# Designing a nanobody against a HEPN domain-containing protein

Target, a HEPN domain-containing protein from Atopobiaceae: MTPEQRREVDEAVAAGRRALASLEEASEALESAGRWGVADIFLGGGLTSAFKHVRISKAQTALGEARAYLRAFLRELDDVSGVDDLRVRIGTLATAVDIFVDNPLVDIYVQRQIDDAQDDVAAAIAATRTVLARLEAAR

Starting nanobody, numbered sequentially along its chain: EVQLVESGGGLVQPGRSLTLSCAASGFTFSPDVMGWYRQAPGKQRELVAAILRRIIWYADSVKGRFTISRDNAKNSIYLQMNSLRPEDTALYYCAAKHLTSPIIYWGQGTQVTVSS

Folding the sequences together gives this model.
């Protein structure tokens, strides 16, 4: 491996790790939003609803950052095969973010949207870790 | 008709464990969220734990001691109660709700008494 090839792999690993960190932040925020949302279903109140919405906003921010870092990660992986699953997961994350923005007044379905977004983030984490493991092995 | 039936209550010593069960019956009943409430004598009914698919909420007073779980195949939820304290003494109710309806379905309750 030439010094230039090693620098390119190191840059890709760094991009993937930043993406992974942002995905983990989104996962934690979605988990918190989900817990408060479940309580809100039974308790119904301004406080539990407010906590839920604050966590959703944090998750949206973290998802946007994760998508940006994942796109940067893919750019560092130019000509690398086996990244199609990661491309799919980036698209899925875009859908998850758009759902929360497009439907703020229908709280009945927000809980299912949170749960589905958690699945999408978990899949993106798994895909990112798989590609990172391959890069680490090739270093 | 929808029916929720709790079981597993009883008299136990402080520090011991109990598992409550709630079976939902009816022709086709698949609530979105289920949970456990409790009501001690002279107090208002309070939500103890709730579960929607994989997402779980606990009241602060029971976190780390109680565990809710759900078995969709048996149409049942459970409440594992560990490290029981006298203040956990209450009538425990199973509750179920569809996200599209304001109606909460209630069980008849099962008594838990924690006493020396």
């Amino acid at each position: 491996m030439t010094p230039e090839q090693r620098r390119e792999v190191d840059e890709a690993v760094a991009a993937g790790r930043r993406a992974l960190a942002s995905l983990e932040e989104a996962s934690e925020a979605l988990e918190s939003a989900g817990r408060w949302g479940v309580a809100d279903i039974f308790l119904g109140g301004g406080l539990t609803s407010a906590f839920k919405h604050v966590r959703i906003s944090k998750a949206q921010t973290a998802l946007g950052e994760a998508r940006a870092y994942l796109r940067a990660f893919l750019r560092e992986l130019d000509d690398v095969s086996g990244v199609d699953d990661l491309r799919v997961r980036i698209g899925t994350l875009a859908t998850a973010v758009d759902i929360f923005v497009d439907n703020p007044l229908v709280d009945i379905y927000v809980q299912r949207q949170i749960d589905d977004a958690q699945d999408d983030v978990a899949a993106a984490i798994a895909a990112t870790r798989t590609v990172l493991a391959r890069l680490e092995a090739a270093r | 008709e929808v029916q929720l039936v709790e079981s597993g209550g009883g008299l136990v010593q402080p520090g011991r464990s109990l598992t409550l069960s709630c079976a939902a019956s009816g022709f086709t009943f698949s609530p979105d969220v289920m949970g456990w409430y409790r009501q001690a004598p002279g107090k208002q009914r309070e939500l103890v734990a709730a579960i929607l698919r994989r997402i779980i909420w606990y009241a602060d007073s029971v976190k780390g001691r109680f565990t809710i779980s759900r078995d969709n195949a048996k149409n049942s939820i459970y409440l594992q109660m560990n490290s029981l304290r006298p203040e956990d003494t209450a009538l425990y109710y199973c509750a179920a709700k569809h996200l599209t309806s304001p109606i909460i379905y209630w069980g008849q309750g099962t008594q838990v008494t924690v006493s020396s």

None of these binders has been made or tested; all structures and binding effects are computed predictions.

## CDR2 and its neighbouring loops

Problem: What happens to affinity when Arg53 to Gly and Trp57 to Tyr are introduced into the binder?

Solution: Predicted affinity falls, so the starting design remains the incumbent, the best so far. In its CDR2 loop, Arg53 forms a salt bridge with target Asp115, and Trp57 rests against target Arg35, Val38 and Ala39. The variant cannot be placed reliably on the target, so contacts cannot show which change is responsible.

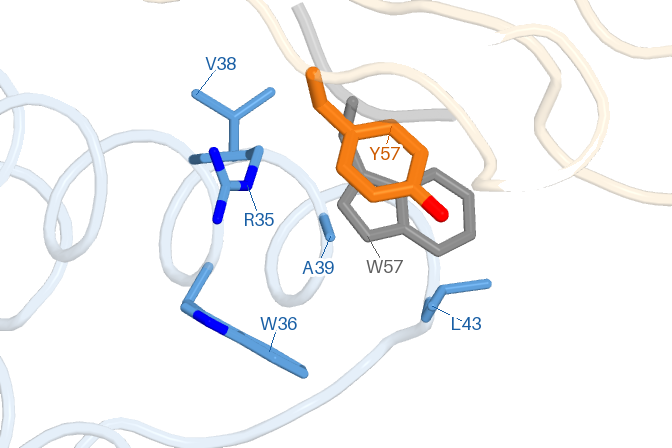
Binder Trp57 to Tyr, with the old side chain gray, the new one orange, and target residues including Arg35, Val38 and Ala39 blue. These views use one predicted model apiece and draw its polar contacts as dashes; some don't hold up in repeat predictions, and the text doesn't count them.

Problem: After Leu52 to Phe and Leu99 to Asp, how well does this binder bind?

Solution: Probably about as well as before, by prediction, and the incumbent stays. Phe52 keeps the contact with target Gln111 and adds Arg112. Asp99 trades a nonpolar contact with target Ile41 for a salt bridge to Arg112, while binder Arg54 loses its hydrogen bond to the target's Asp115 backbone. Gains and losses may cancel.

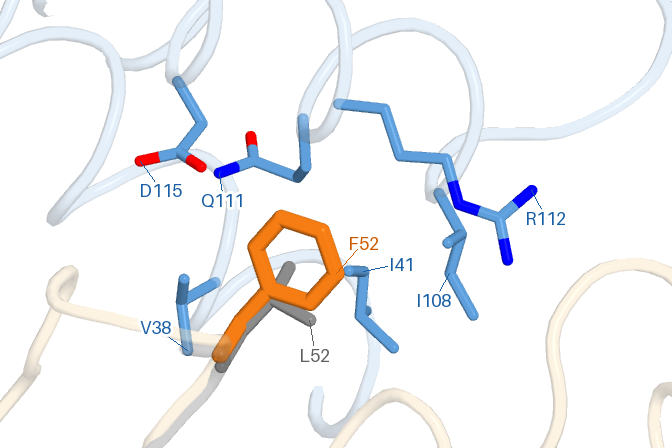
Binder Leu52 to Phe near target Gln111 and Arg112.

Problem: Will the target be bound less tightly after the binder changes Gly35 to Pro and Ile56 to Phe?

Solution: Yes, it is predicted to be bound less tightly, and neither change is kept. Gly35 only grazes target Phe42, as Ile56 does target Arg35, and the variant has no dependable bound structure. Proline may distort the strand at position 35, but this step does not isolate it.

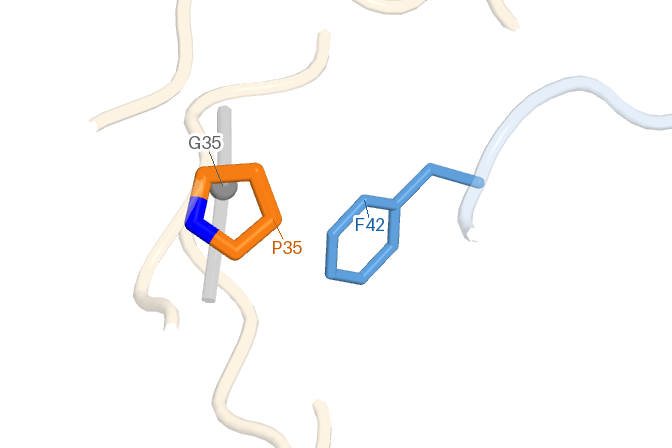
Binder Gly35 to Pro beside target Phe42.

Problem: Does Ile55 to Phe in the binder sacrifice binding strength?

Solution: No, predicted strength improves greatly, and this design becomes the incumbent. Ile55 touches target Gly34, Val38 and Asp115; Phe55 exchanges Val38 for Ile114. Binder Trp57 also shifts from target Val38 to Trp36. Glycine leaves room on a helix surface, and the broad ring plausibly fills the space over target Gly34 better than isoleucine does.

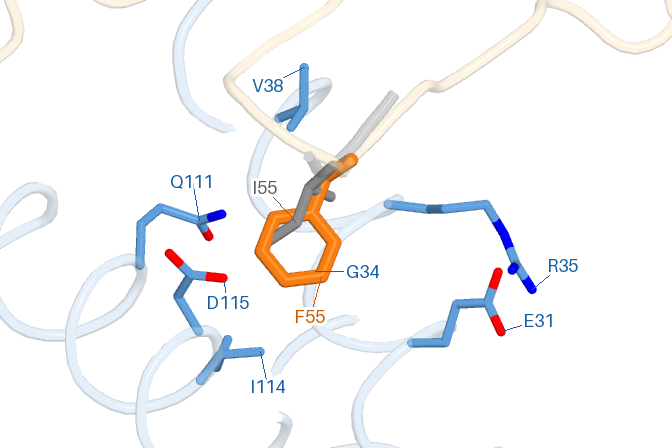
Binder Ile55 to Phe among target Gly34, Val38, Ile114 and Asp115.

Problem: What happens to affinity when the binder takes Arg54 to Leu and Thr100 to Asn?

Solution: Computed affinity falls, and the incumbent stands. Arg54 forms salt bridges with target Asp115 and Asp119 and a hydrogen bond to the Asp115 backbone, whereas leucine merely brushes Asp119. Either residue at binder position 100 hardly meets target Ile108, so the missing arginine is the likelier cause. New contacts from binder Tyr37, Arg53 and Trp57 to target Phe42, Asp119 and Leu43, respectively, apparently fail to compensate.

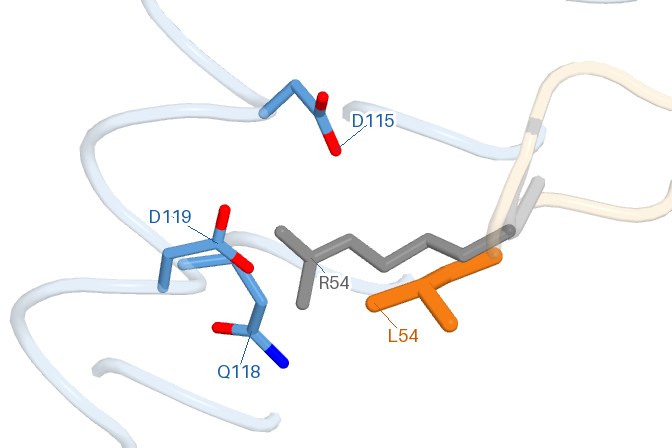
Binder Arg54 to Leu facing target Asp115, Gln118 and Asp119.

Problem: After Leu52 to Trp and Ile103 to Val, how well does this binder bind?

Solution: Probably better than before, as modelled, and both changes join the incumbent. Leu52 meets only target Gln111, while Trp52 spreads across Gln111, Arg112 and Asp115. Binder Val33, Arg54 and Lys97 gain contacts with target Ile41, Gln118 and Phe42, respectively. Position 103 has no lasting contact in either form, which points to the large indole ring without proving its role.

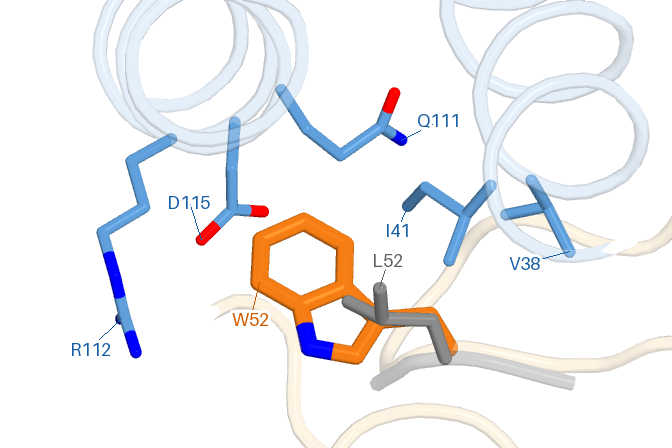
Binder Leu52 to Trp alongside target Gln111, Arg112 and Asp115.

## Around target Ile41 and Phe42

Problem: Will the target be bound less tightly after Lys97 to Val in the binder's CDR3?

Solution: Yes, far less tightly in the prediction, so the change is dropped. Lys97 lies against target Ile41 and Phe42, but valine reaches only Phe42. Lysine has a long hydrocarbon stem beneath its charged tip, and that reach seems to suit this nonpolar patch.

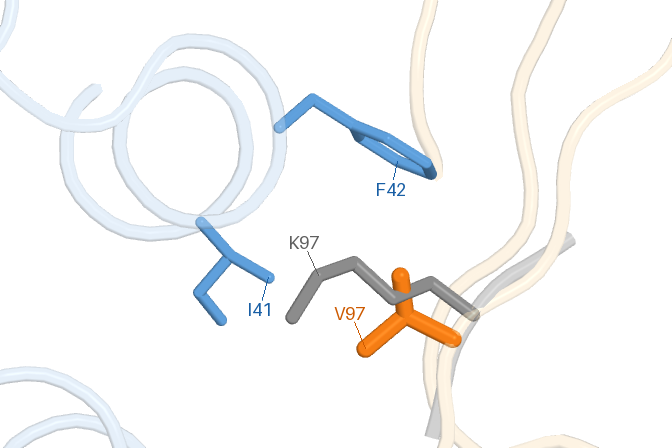
Binder Lys97 to Val next to target Ile41 and Phe42.

Problem: Does Val33 to Leu in the binder's CDR1 sacrifice binding strength?

Solution: No, predicted strength is roughly preserved, and the incumbent keeps valine. Leucine retains target Ile41 and Phe42 and adds Val38, but binder Ala95 and Ile104 lose touch with target Phe42. The extra bulk appears to redistribute the packing without improving it.

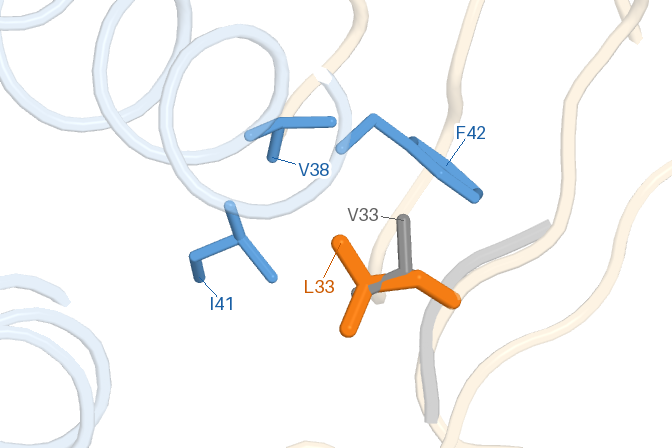
Binder Val33 to Leu with target Val38, Ile41 and Phe42.

## CDR2 along the target helices

Problem: What happens to affinity when Ala50 to Ile and Trp52 to Tyr enter the binder?

Solution: Predicted affinity falls sharply, and both are discarded. In the incumbent, Ala50 sits against target Phe42, and Trp52 covers target Gln111, Arg112 and Asp115. Isoleucine might crowd the first site and tyrosine might cover less of the second, but without a trustworthy model of the complex these remain guesses.

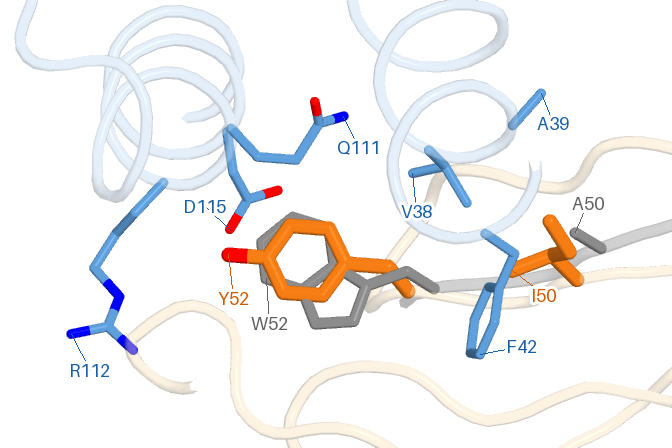
Binder Trp52 to Tyr and Ala50 to Ile near target Phe42, Gln111, Arg112 and Asp115.

Problem: After Trp57 to Tyr alone, how well does this binder bind?

Solution: It is expected to bind less well than before, so Trp57 stays. Both rings contact target Arg35, Trp36 and Ala39, so the contacts do not explain the difference. Tryptophan may simply bury more of the same helix surface.

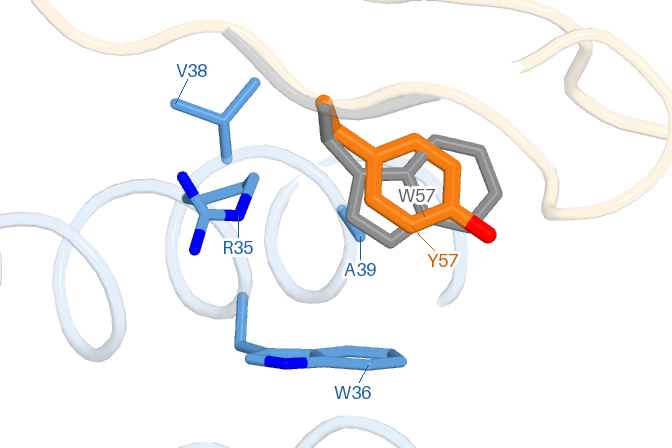
Binder Trp57 to Tyr against target Arg35, Trp36 and Ala39.

Problem: Will the target be bound less tightly after Arg54 to Asn and Phe55 to Asp in the binder?

Solution: Yes, predicted binding is much looser, and the incumbent holds. This step removes both the arginine that pairs with target Asp115 and Asp119 and the ring lying against target Glu31, Gly34, Ile114 and Asp115. An aspartate among these acidic residues would probably be repelled, although the variant's placement is too uncertain to confirm it.

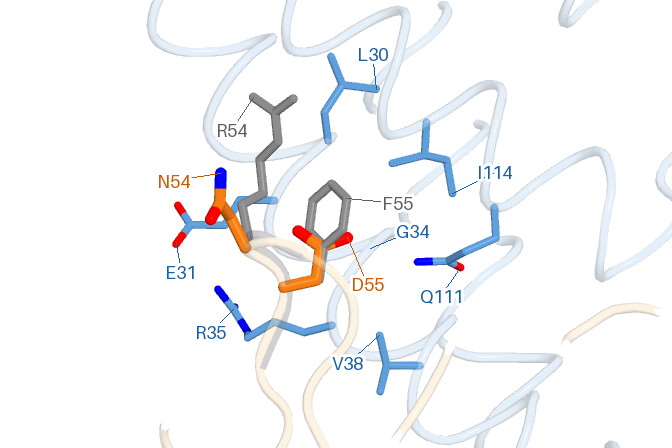
Binder Phe55 to Asp and Arg54 to Asn, laid onto the incumbent's pose near target Glu31, Gly34 and Ile114.

Problem: Do Trp52 to Leu and Phe55 to Ile in the binder sacrifice binding strength?

Solution: Yes, a great deal of predicted strength is sacrificed, and both rings are retained. Leu52 touches only target Val38, in place of Gln111, Arg112 and Asp115. Ile55 gives up target Glu31 and Ile114 for Val38, and binder Arg54 loses target Gln118. The smaller side chains seem unable to span the same surface.

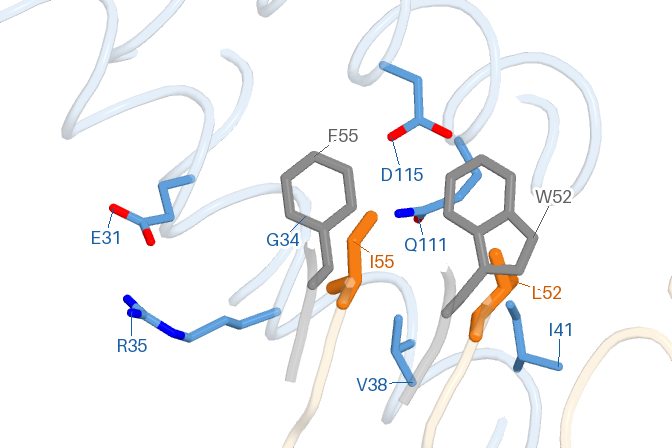
Binder Phe55 to Ile and Trp52 to Leu among target Glu31, Gly34, Val38, Gln111 and Asp115.

Problem: What happens to affinity when only Phe55 to Ile is introduced into the binder?

Solution: Modelled affinity falls steeply, leaving the incumbent in place. Isoleucine meets target Gly34, Arg35 and Val38 but loses Glu31, Ile114 and Asp115, and binder Arg54 again parts from target Gln118. Phe55 therefore matters even with Trp52 present, plausibly because it bridges two helical stretches of the target.

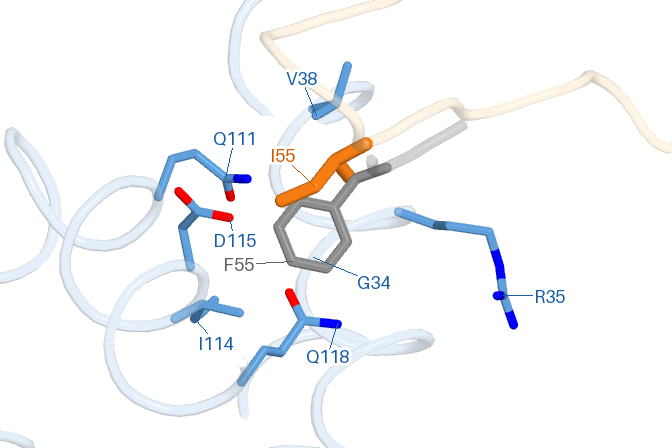
Binder Phe55 to Ile with target Gly34, Arg35, Val38, Ile114 and Asp115.

## Around target Arg112

Problem: After Ser30 to Pro and Arg53 to Gly, how well does this binder bind?

Solution: Probably about as well as before, according to the prediction, and neither change is adopted. Position 30 makes no consistent contact either way. Arg53 pairs with target Asp115 but also sits near the positive charge of target Arg112. Glycine removes the attraction and the repulsion together, which may explain the even result.

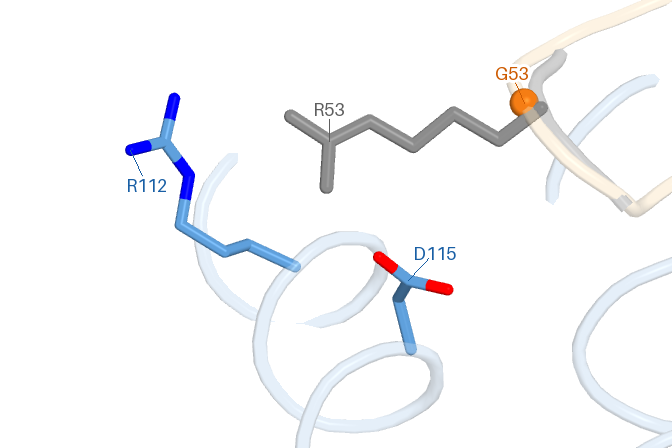
Binder Arg53 to Gly near target Arg112 and Asp115.

Problem: Will the target be bound less tightly after Asp32 to Arg in the binder's CDR1?

Solution: No, it is predicted to be bound about equally tightly, and the incumbent is unchanged. Asp32 forms a salt bridge with target Arg112, while arginine finds no stable partner. That bridge seems to contribute little, as is common when water competes for charged groups.

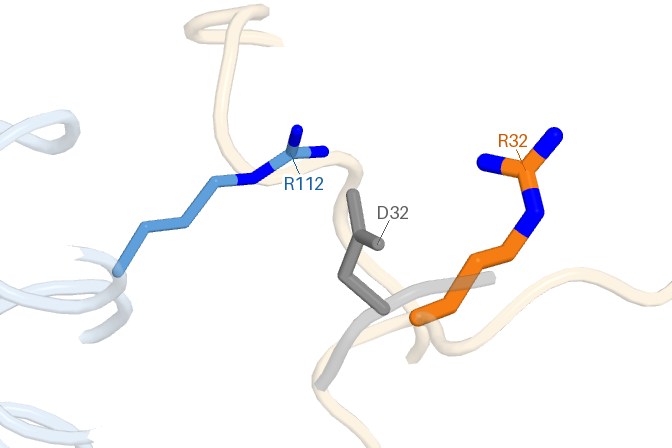
Binder Asp32 to Arg beside target Arg112.

## Target Phe42 and the acidic patch

Problem: Do Val33 to Ala and Ala95 to Val in the binder sacrifice binding strength?

Solution: No, computed strength improves, and both changes enter the incumbent. Position 33 still touches target Ile41 and Phe42, and position 95 still touches Phe42, so the contacts alone give no explanation. Shrinking one side chain while enlarging the other may fit the target's ring more snugly, but neither change can be credited separately.

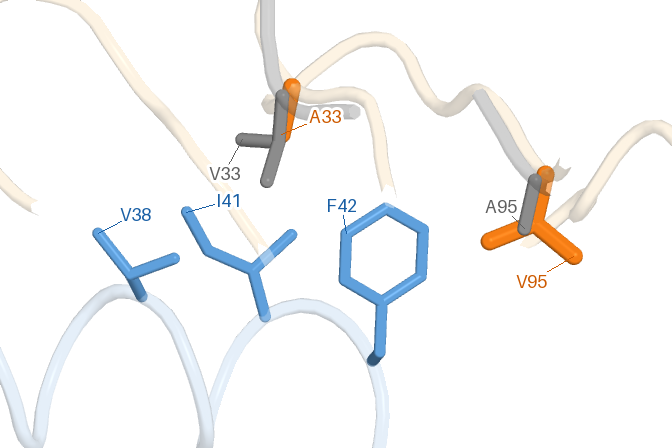
Binder Val33 to Ala and Ala95 to Val around target Ile41 and Phe42.

Problem: What happens to affinity when the binder receives Arg54 to Leu and Ile56 to Leu?

Solution: Predicted affinity falls a long way, and the pair is set aside. Leu54 loses the salt bridges to target Asp115 and Asp119, the backbone hydrogen bond and the contact with Gln118. Position 56 only skims target Arg35 before and after, so the loss of arginine from the acidic patch is again the likely cause.

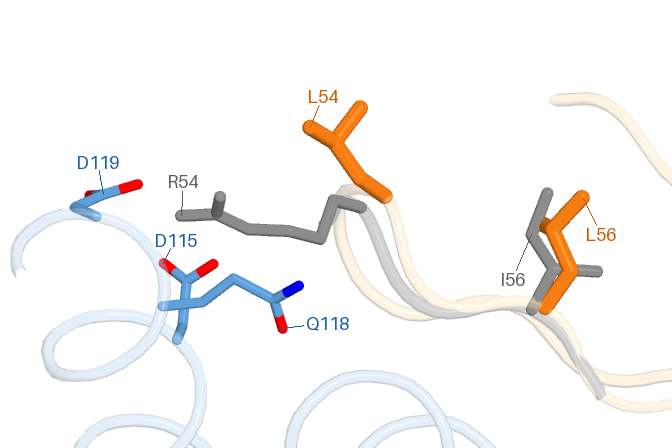
Binder Arg54 to Leu and Ile56 to Leu with target Asp115, Gln118 and Asp119.

Problem: After Ile56 to Gln and Val95 to Phe, how well does this binder bind?

Solution: Probably less well than before, as modelled, so the incumbent remains. Position 56 stays at the fringe of target Arg35. Phe95 keeps valine's contact with target Phe42, but binder Ile104 loses its own, while binder Trp57 picks up target Val38. A ring at position 95 may overfill the space and displace its neighbour.

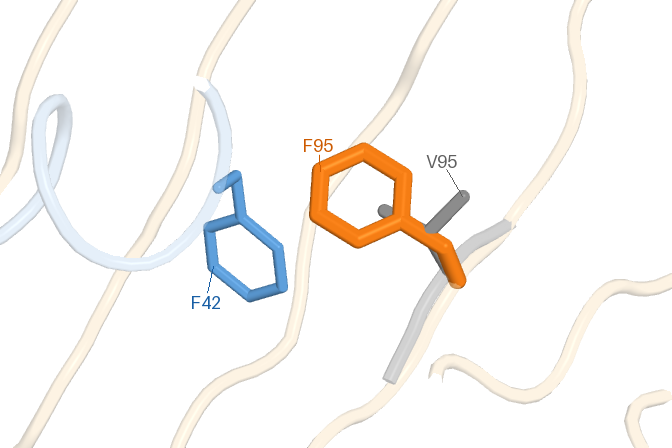
Binder Val95 to Phe against target Phe42.

## The whole interface

The best design overall carries Val33 to Ala, Leu52 to Trp, Ile55 to Phe, Ala95 to Val and Ile103 to Val. It is predicted to bind far better than the starting nanobody, with moderate confidence in the modelled interface.

Final sequence: EVQLVESGGGLVQPGRSLTLSCAASGFTFSPDAMGWYRQAPGKQRELVAAIWRRFIWYADSVKGRFTISRDNAKNSIYLQMNSLRPEDTALYYCVAKHLTSPVIYWGQGTQVTVSS

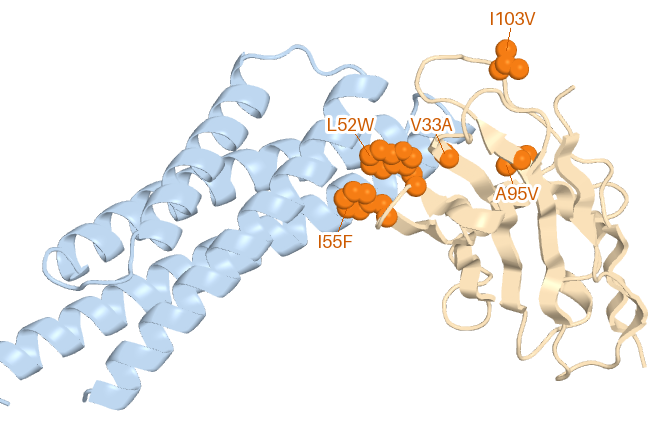
The final complex, with the target pale blue, the binder pale orange and side chains that differ from the start as orange spheres.

Against this target, the predictions favor large aromatic side chains in the binder's CDR2. Phe55, between target Gly34 and Ile114, has the clearest support. Tryptophan outperforms tyrosine at position 57, and Trp52 probably helps by covering target Gln111, Arg112 and Asp115. They also favor binder Arg54 opposite target Asp115 and Asp119: every replacement fares worse, though each comes with a second change.

Around target Ile41 and Phe42, the predictions favor a close nonpolar fit. The binder supplies it with Ala33 and Val95 as a pair, the long stem of Lys97, and contacts from Tyr37, Leu47, Ala50, Leu99 and Ile104. The salt bridges from binder Asp32 and Arg53 appear dispensable.

The binder changes to avoid are swapping Phe55 for a smaller side chain, shortening Lys97 to valine and removing the charge at position 54. On weaker evidence from paired changes, the predictions also disfavor proline at 35, added bulk at 50 and an aromatic ring at 95.